Researcher: This helical site on FtrA, a transcriptional activator from Pseudomonas, is crowded with arginine and lysine. An antibody has to accommodate their positive tips, their long stems and the nonpolar residues between them.

The target is: MDNPSRGPLRAQHRREQHKIARRLLQSTDLQIQQVAEQAGFASATVFGRCFKRAFAQTPRAYRQSLPTTRQ

The starting Fv is: VH: QVQLVQSGAEVRKPGASVTVSCKTSGYTFTDYFLVWVRQAPGQGLEWMGVIHPDDGETYFAQKFKGRVTLTRDTSTSTVFMELSSLRSDDTAIYYCARYDYYITDDNDIIEDVFWGQGTLVTVSS VL: DIVMTQSPLSLPVTPGEAASISCRSSQSLVDSDGNTDVDWYLQKPGQSPQLLIYLVSNRYTGVPHRFSGSGSGTEFTLKISRVEAEDVGVYYCMQENNGPTFGQGTKVEIK

A model of the two together, with the target as the first chain:
């Protein structure tokens, strides 16, 4: 059985992973390792590399640059 | 087949602006972000910025903030890089590239990068 | 900006010999999450750059095993255990600690 392309499905999941990761960075105090895991990345190191490629900053720097809504 | 076709060479005077286009084909334009890199003659590579075509978000190297604008036209699957306030040291070949990745079952990363052919921008009096 | 300084800038080699390229950063390359993100690229004559090594030491898919990367802190090395004619080109290190920056390149050529 031939499965020659995973591009469109994988691209869709990758966009979702980025959205989930940014949402978790914005709305929680989860450790970066936990954010990576919940966004579906194999490790914090791989997550960090992919995040920097997409957003030009580390996940921690991204979180620190966000305005915080406090209660 | 994935293709990134860039606009032709440009000549500009200092102080002007230039726009380089990158027309994509062979994939769903909004699924992948695009990066811009340049290379001055005899110099190393410089990463300039990234655009996400789905929502238009952009991020830039600090050196280029305020001078580089990235935009896209989803109806033509094209990204545009504008560099303003040109100086002679902006003479370079400018590349667009489609960056992608996926995680293997063994938790390795595989990166898929497709490059445009490059666009020479010459800035001279 | 973090400066990446490569040495040597020119590296003529005899086919079959080993080659070693060094890259030194102006500051320790440990990002705010504790990661070191150093890549090595090869730009062959007339071609766009190709990824060889990522995250210091991980060989990219399809890259021959004769290529290896190592280092930590401020010192990083790319080794080619047995140079082949197809390995000619300019090698770049790159860091992504606080915005990507590249070294100035090392031109490898057959003598």
């Amino acid at each position: 059985m031939d499965n020659p392309s995973r591009g469109p499905l994988r691209a869709q999941h990758r966009r979702e992973q980025h959205k989930i990761a940014r949402r978790l960075l914005q709305s929680t105090d989860l450790q970066i390792q936990q954010v990576a895991e919940q966004a579906g990345f194999a490790s914090a190191t791989v997550f960090g590399r992919c995040f920097k490629r997409a957003f030009a900053q580390t996940p921690r720097a991204y979180r620190q640059s966000l305005p915080t809504t406090r209660q | 087949q994935v293709q990134l076709v860039q606009s032709g060479a440009e000549v500009r005077k200092p102080g002007a602006s230039v726009t380089v286009s990158c027309k994509t084909s062979g994939y769903t334009f909004t699924d992948y972000f695009l990066v811009w890199v340049r290379q001055a003659p005899g110099q190393g590579l410089e990463w300039m910025g990234v655009i996400h075509p789905d929502d238009g978000e952009t991020y830039f190297a600090q050196k280029f903030k305020g001078r580089v604008t990235l935009t896209r036209d989803t109806s033509t699957s094209t990204v545009f890089m504008e560099l303003s306030s040109l100086r002679s040291d902006d003479t370079a070949i400018y590349y667009c590239a489609r960056y992608d990745y996926y995680i293997t079952d063994d938790n390795d990363i595989i990166e898929d990068v497709f490059w445009g052919q490059g666009t020479l921008v010459t800035v001279s009096s | 900006d973090i400066v990446m300084t490569q040495s040597p800038l020119s590296l003529p080699v005899t086919p079959g010999e080993a080659a070693s390229i060094s890259c030194r950063s102006s500051q320790s390359l440990v990002d705010s999450d504790g990661n070191t993100d150093v890549d090595w690229y090869l730009q062959k004559p007339g071609q766009s750059p190709q990824l060889l090594i990522y995250l210091v030491s991980n060989r990219y898919t399809g890259v021959p095993h004769r290529f290896s990367g190592s280092g930590s802190g401020t010192e990083f090395t790319l080794k080619i255990s047995r140079v082949e004619a197809e390995d000619v080109g300019v090698y770049y290190c790159m860091q992504e600690n606080n915005g990507p920056t590249f070294g100035q390149g090392t031109k490898v050529e057959i003598k």

Modeller: All structures and binding outcomes here are computed, and none is measured. Numbering runs sequentially along each chain. Each step is compared with the parent sequence, the best design so far.

Researcher: What does changing light-chain Glu96 to Phe do?

Modeller: It is expected to enhance affinity, and becomes the parent sequence. Phe gives up a salt bridge to target Arg53 but keeps the backbone hydrogen bond to target Lys52 and lies against both residues. Nonpolar cover for their stems may be worth more here than another charge pair.

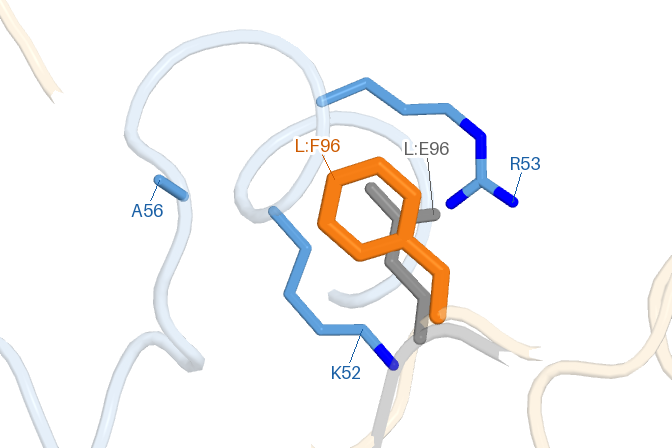
Light-chain Glu96 to Phe near target Lys52, Arg53 and Ala56, with the old side chain gray, the new orange and the target blue. In every panel, a dashed line is a polar contact in that particular model; the discussion ignores those that don't recur across predictions.

Researcher: And heavy-chain Asp54 to Gln with light-chain Asp31 to Tyr?

Modeller: Predicted affinity is about the same, so neither is kept. Position 54 only grazes target Arg15 either way. Tyr31 loses the salt bridge to target Lys52 and contact with Thr58, suggesting these are dispensable.

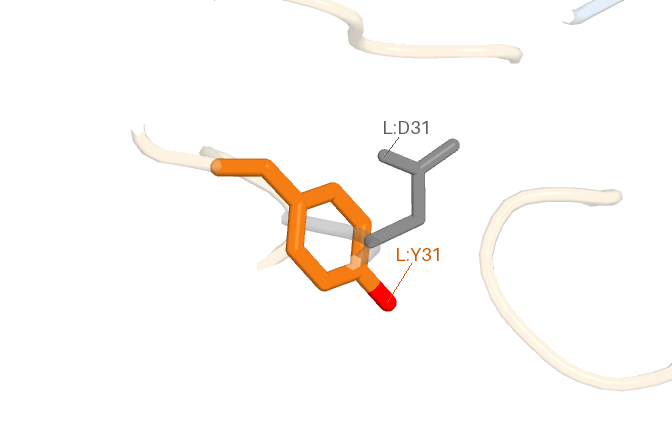
Light-chain Asp31 to Tyr, with the old binder laid onto the new pose and no target residue close enough to draw.

Researcher: What about heavy-chain Tyr102 to Arg?

Modeller: Affinity is expected to hold level, and the parent sequence stays. Tyr in CDR-H3 hydrogen-bonds to target Arg10 and rests against it. Arg instead touches target Pro8 and nears the like charge of Arg6, apparently at no net cost.

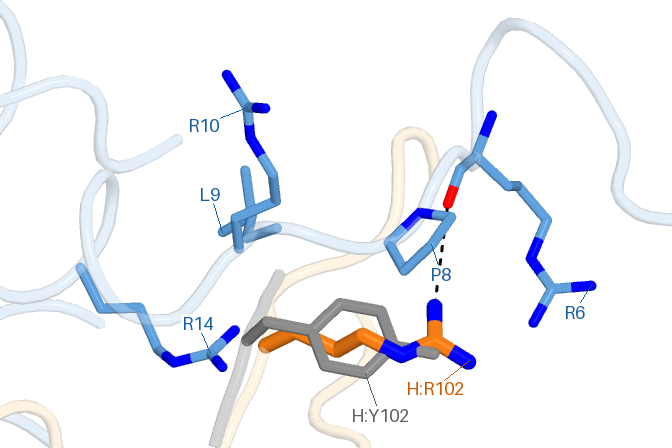
Heavy-chain Tyr102 to Arg, with target Arg6, Pro8 and Arg10.

Researcher: Suppose heavy-chain Tyr102 goes to Gly and heavy-chain Glu111 to Lys.

Modeller: The pair is expected to reduce affinity greatly and is dropped. No reliable binding geometry emerges. Lys may repel target Arg49, with which Glu formed a salt bridge, and Gly may loosen the loop, but the effects cannot be separated.

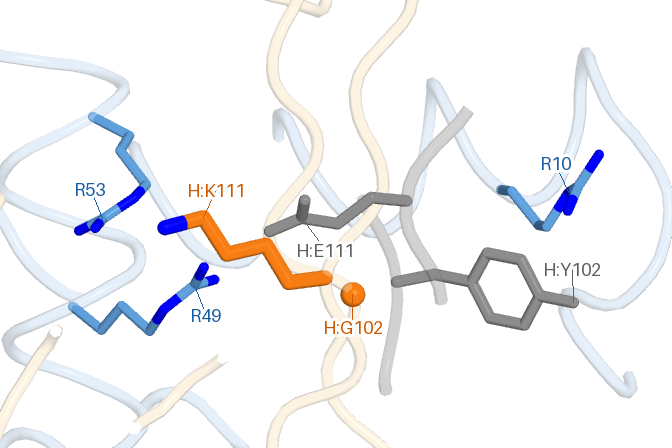
Heavy-chain Tyr102 to Gly and Glu111 to Lys, laid onto the earlier pose beside target Arg10, Arg49 and Arg53.

Researcher: How does heavy-chain Tyr102 to Ala fare?

Modeller: No real shift in affinity is predicted, so Tyr stays. Ala still touches target Arg10 without the hydrogen bond, implying that the ring and hydroxyl add little.

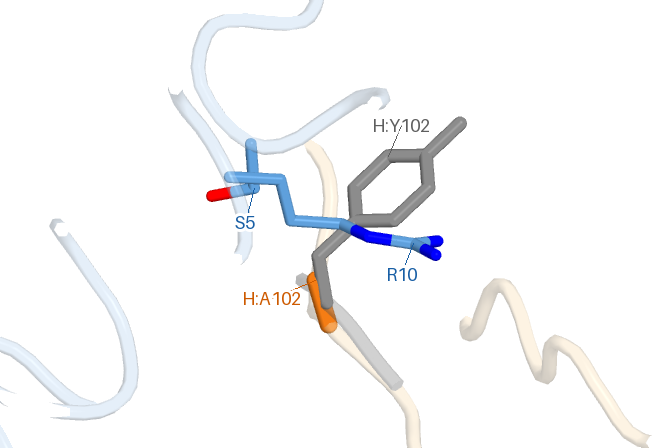
Heavy-chain Tyr102 to Ala, with target Ser5 and Arg10.

Researcher: And heavy-chain Tyr102 to Ser?

Modeller: Expected affinity is again steady, and the parent sequence stands. Ser also rests against target Arg10. Heavy-chain Asp54 gains a salt bridge to target Arg15 while heavy-chain Tyr101 leaves target His18, perhaps an even trade.

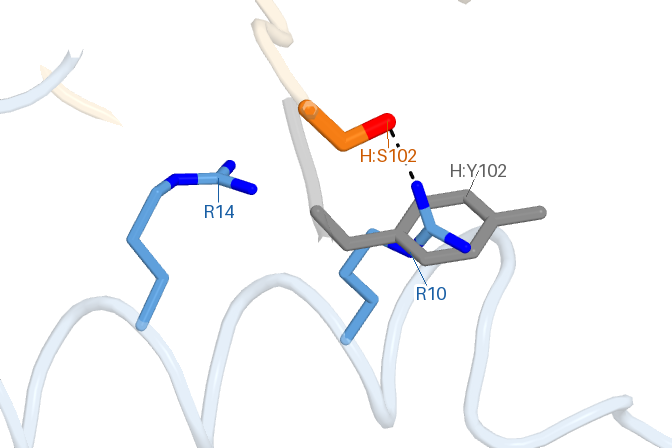
Heavy-chain Tyr102 to Ser, with target Arg10 and Arg14.

Researcher: What happens with heavy-chain His52 to Arg plus light-chain Phe96 to Gly?

Modeller: They are expected to reduce affinity sharply and are discarded. His in CDR-H2 hydrogen-bonds to the backbone of target Ala54 and nestles against it and Phe55. Arg only brushes target Gln57 and Tyr62, Gly scarcely reaches Lys52, and the antibody shifts position. Losing either snug fit could be responsible.

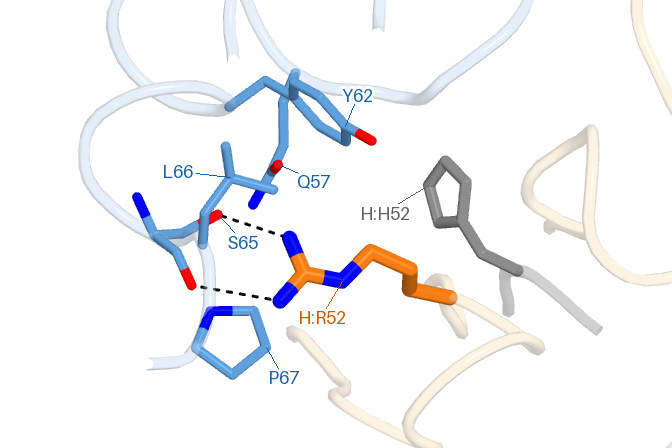
Heavy-chain His52 to Arg near target Gln57 and Tyr62, with the old binder laid onto the new pose.

Researcher: Take heavy-chain Asp54 to Glu with heavy-chain Tyr101 to Lys.

Modeller: A large drop in affinity is expected, so both are left behind. Glu gains salt bridges to target Arg15 and Lys19. Lys, however, gives up Tyr's contacts with target His18 and Phe41 and lies against Cys50 and Arg53, while heavy-chain Asp100 loses its bridge to target Arg14. A positive charge among arginines is a plausible cause, though untested alone.

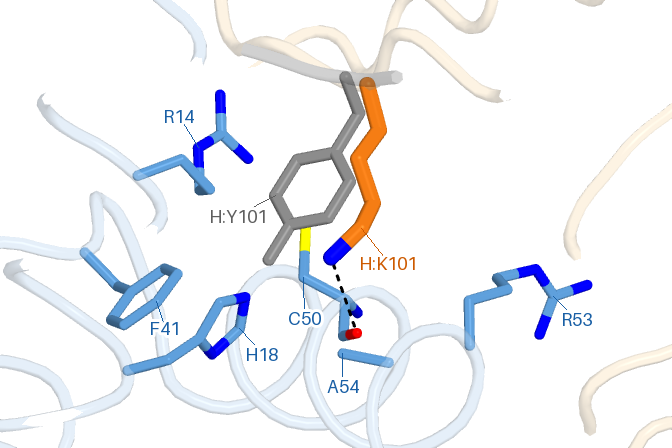
Heavy-chain Tyr101 to Lys, with target Arg14, His18, Phe41, Cys50 and Arg53.

Researcher: Does heavy-chain Thr30 to Glu matter?

Modeller: It is expected to leave affinity unchanged and is not adopted. Both residues merely skim target Arg15, so the added acid finds no steady partner.

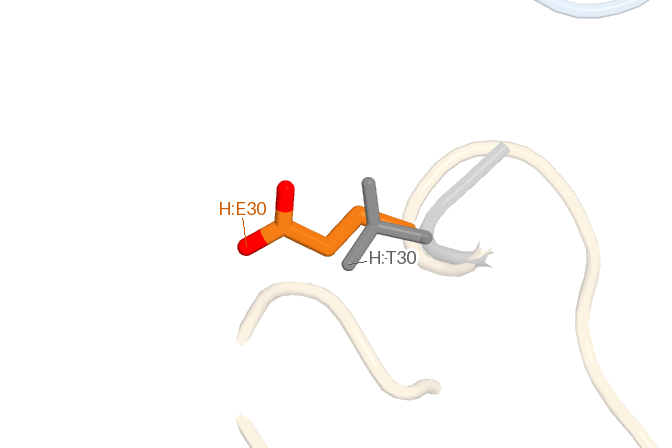
Heavy-chain Thr30 to Glu, with no target residue close enough to draw.

Researcher: What about heavy-chain Asp112 to Arg?

Modeller: Predicted affinity hardly moves, and Asp stays. The salt bridge to target Arg10 disappears and the new Arg makes no lasting contact, so that pairing probably contributes little.

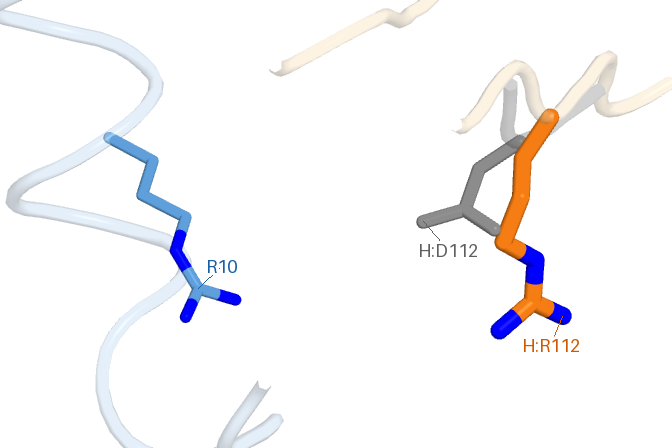
Heavy-chain Asp112 to Arg, with target Arg10.

Researcher: And heavy-chain Tyr101 to Gln together with light-chain Asp37 to Trp?

Modeller: This step is expected to reduce affinity, so the parent sequence stands. Gln loses target His18 and Phe41 and settles against Cys50 and Arg53. Trp lies on target Arg49 and Lys52 but cannot replace Asp's salt bridges to Lys52 and Arg53. Light-chain Asn35 also loses target Thr45. Either change could account for the decline.

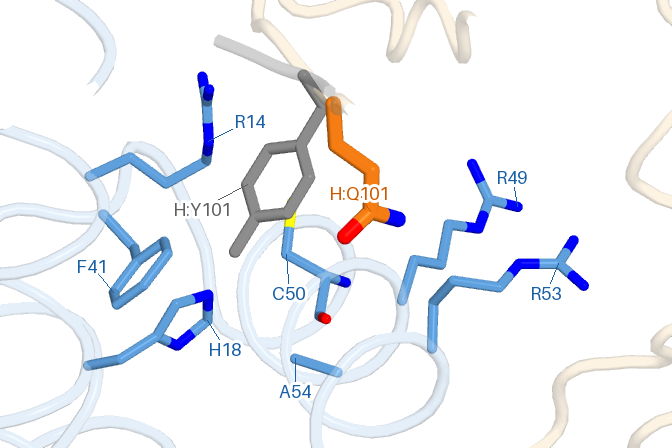
Heavy-chain Tyr101 to Gln, with target Arg14, His18, Phe41, Cys50 and Arg53.

Researcher: What comes of light-chain Ser32 to Phe?

Modeller: Affinity is expected to be similar, and Ser is retained. This CDR-L1 position trades a hydrogen bond to target Thr58 for packing against Arg60 and Ala61, keeping its backbone bond to Arg60. The exchange appears even.

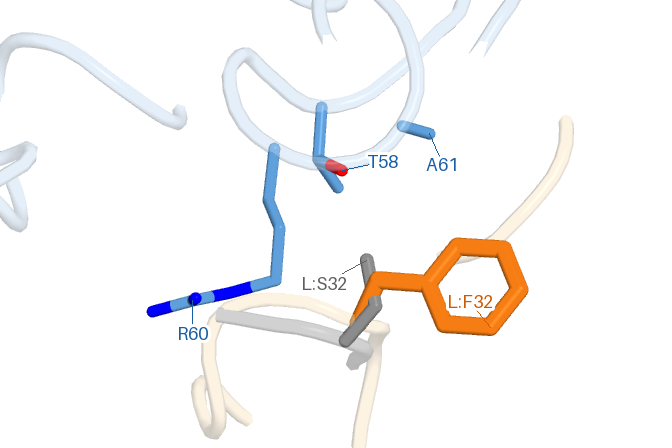
Light-chain Ser32 to Phe, with target Thr58, Arg60 and Ala61.

Researcher: And light-chain Phe96 to Leu?

Modeller: The predictions put affinity about level, so Phe remains. Leu covers target Lys52 and Arg53 too, though without the backbone hydrogen bond. This suggests that nonpolar bulk matters more than aromaticity.

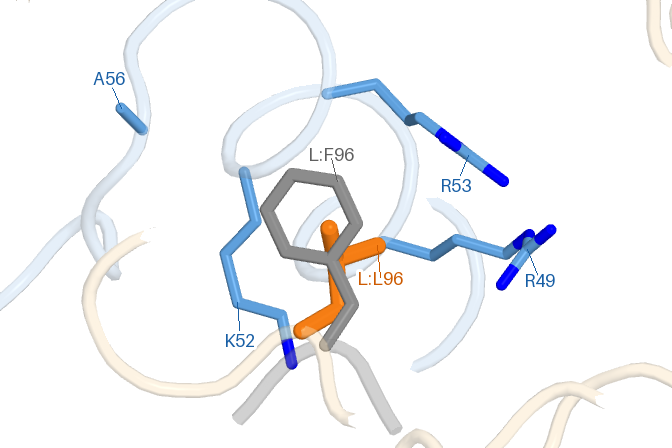
Light-chain Phe96 to Leu, with target Arg49, Lys52, Arg53 and Ala56.

Researcher: How about heavy-chain Asp54 to Gly?

Modeller: No appreciable effect on affinity is expected, and Asp stays. It only grazes target Arg15 in the parent sequence, so Gly, with no stable contact, presumably forfeits little.

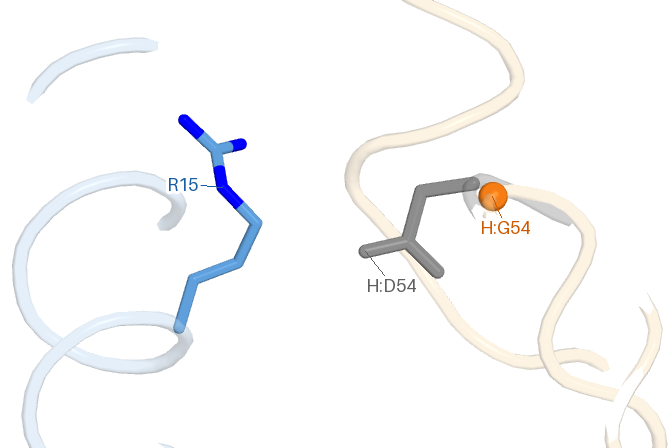
Heavy-chain Asp54 to Gly, with target Arg15.

Researcher: What of heavy-chain Tyr101 to Ser with heavy-chain Ile103 to Phe?

Modeller: Together they are expected to enhance affinity, and both enter the parent sequence. Ser gives up Tyr's packing against target Arg14, His18, Phe41 and Cys50, while Phe sits against target Val46, which Ile hardly reached. Heavy-chain Tyr102 now leans on target Arg14, and heavy-chain Asp54 pairs with target Arg15. A small residue may let the loop settle while the ring covers a nonpolar spot, but neither change earns the credit alone.

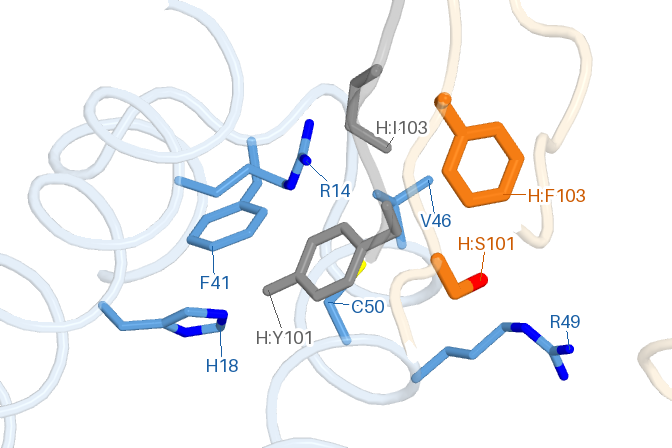
Heavy-chain Tyr101 to Ser and Ile103 to Phe, with target Arg14, His18, Phe41 and Val46.

Researcher: And heavy-chain Tyr59 to Asp with heavy-chain Phe103 to Tyr?

Modeller: These are expected to reduce affinity substantially and are not kept. Asp loses the ring's packing against target Phe55. Tyr103 keeps target Val46, adding contact with Ala42 and a hydrogen bond to the Gly40 backbone. Swapping a ring for a charge beside Phe55 seems the likelier cause, though it is not isolated.

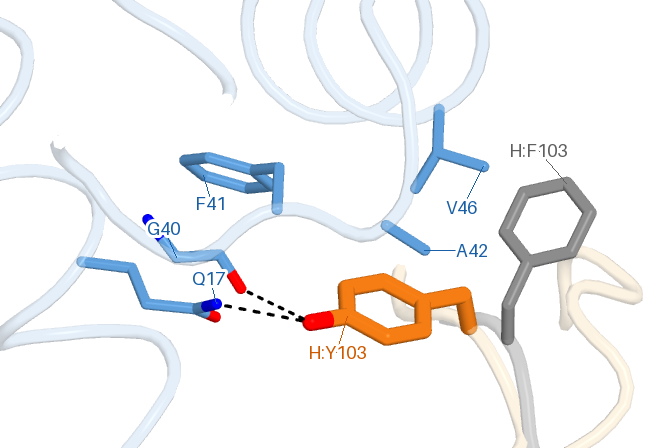
Heavy-chain Phe103 to Tyr, with target Gly40, Ala42 and Val46.

Researcher: What does heavy-chain Phe33 to Glu do?

Modeller: It is expected to reduce affinity, so Phe stays. Glu gains a salt bridge to target Arg14 but abandons the CDR-H1 ring's contacts with Arg53 and Ala54. Heavy-chain Tyr102 also leaves target Arg14. The charge pair apparently cannot repay the lost packing.

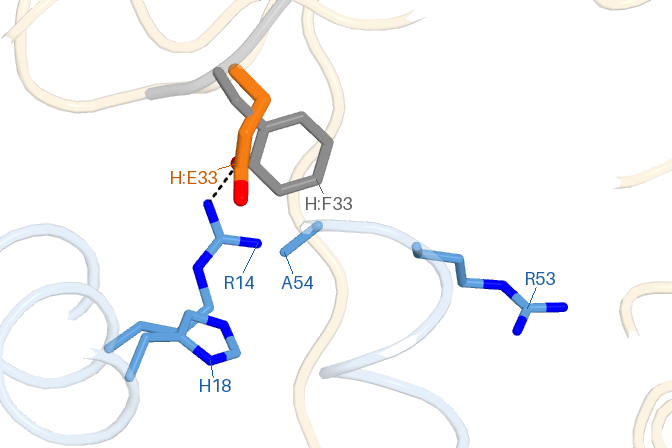
Heavy-chain Phe33 to Glu, with target Arg14, Arg53 and Ala54.

Researcher: And light-chain Ser32 to Tyr?

Modeller: Expected affinity is essentially unchanged, and the parent sequence stands. Tyr still rests on target Arg60 but loses the hydrogen bonds to it and Thr58, which suggests a tolerant position.

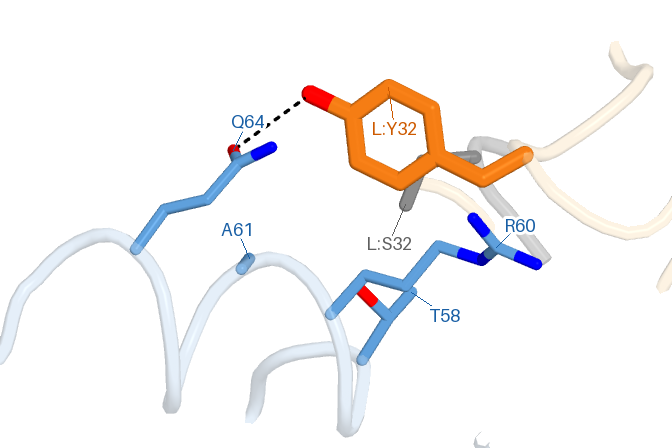
Light-chain Ser32 to Tyr, with target Thr58, Arg60, Ala61 and Gln64.

Researcher: Which design is best overall?

Modeller: The one combining light-chain Glu96 to Phe with heavy-chain Tyr101 to Ser and Ile103 to Phe. It is expected to enhance affinity greatly over the start, with moderate confidence in the modelled interface.

Its sequence is: VH: QVQLVQSGAEVRKPGASVTVSCKTSGYTFTDYFLVWVRQAPGQGLEWMGVIHPDDGETYFAQKFKGRVTLTRDTSTSTVFMELSSLRSDDTAIYYCARYDSYFTDDNDIIEDVFWGQGTLVTVSS VL: DIVMTQSPLSLPVTPGEAASISCRSSQSLVDSDGNTDVDWYLQKPGQSPQLLIYLVSNRYTGVPHRFSGSGSGTEFTLKISRVEAEDVGVYYCMQFNNGPTFGQGTKVEIK

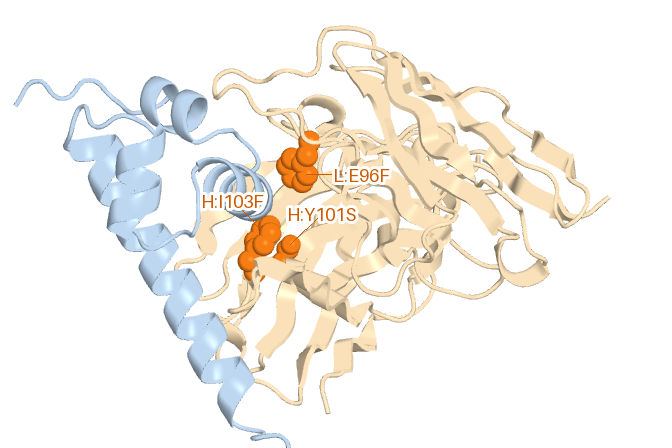
The final complex, with the target pale blue, the binder pale orange and side chains that differ from the start as orange spheres.

Researcher: What does this target want from a binder?

Modeller: The predictions favor nonpolar packing along target Lys52 to Phe55: Phe or Leu at light-chain 96, Phe at heavy-chain 33 and, judging from paired changes, His at heavy-chain 52 and Tyr at heavy-chain 59. They also favor Ser at heavy-chain 101 together with Phe at 103, over target Val46.

Acids complement that packing in the modelled interface. Light-chain Asp37 and Asp39 meet target Arg49 and Arg53, light-chain Asp33 meets target Arg60, and heavy-chain Asp31, Glu57 and Asp100 meet target Arg15, Arg22 and Arg14 respectively, though none is tested alone. Heavy-chain 30, 54, 102 and 112 and light-chain 32 tolerate the single changes tried.

The predictions argue against trading packed rings for acids, even when a salt bridge results. Less certainly, since these changes come in pairs, they disfavor positive residues at heavy-chain 52, 101 and 111, and stripping the side chain from light-chain 96.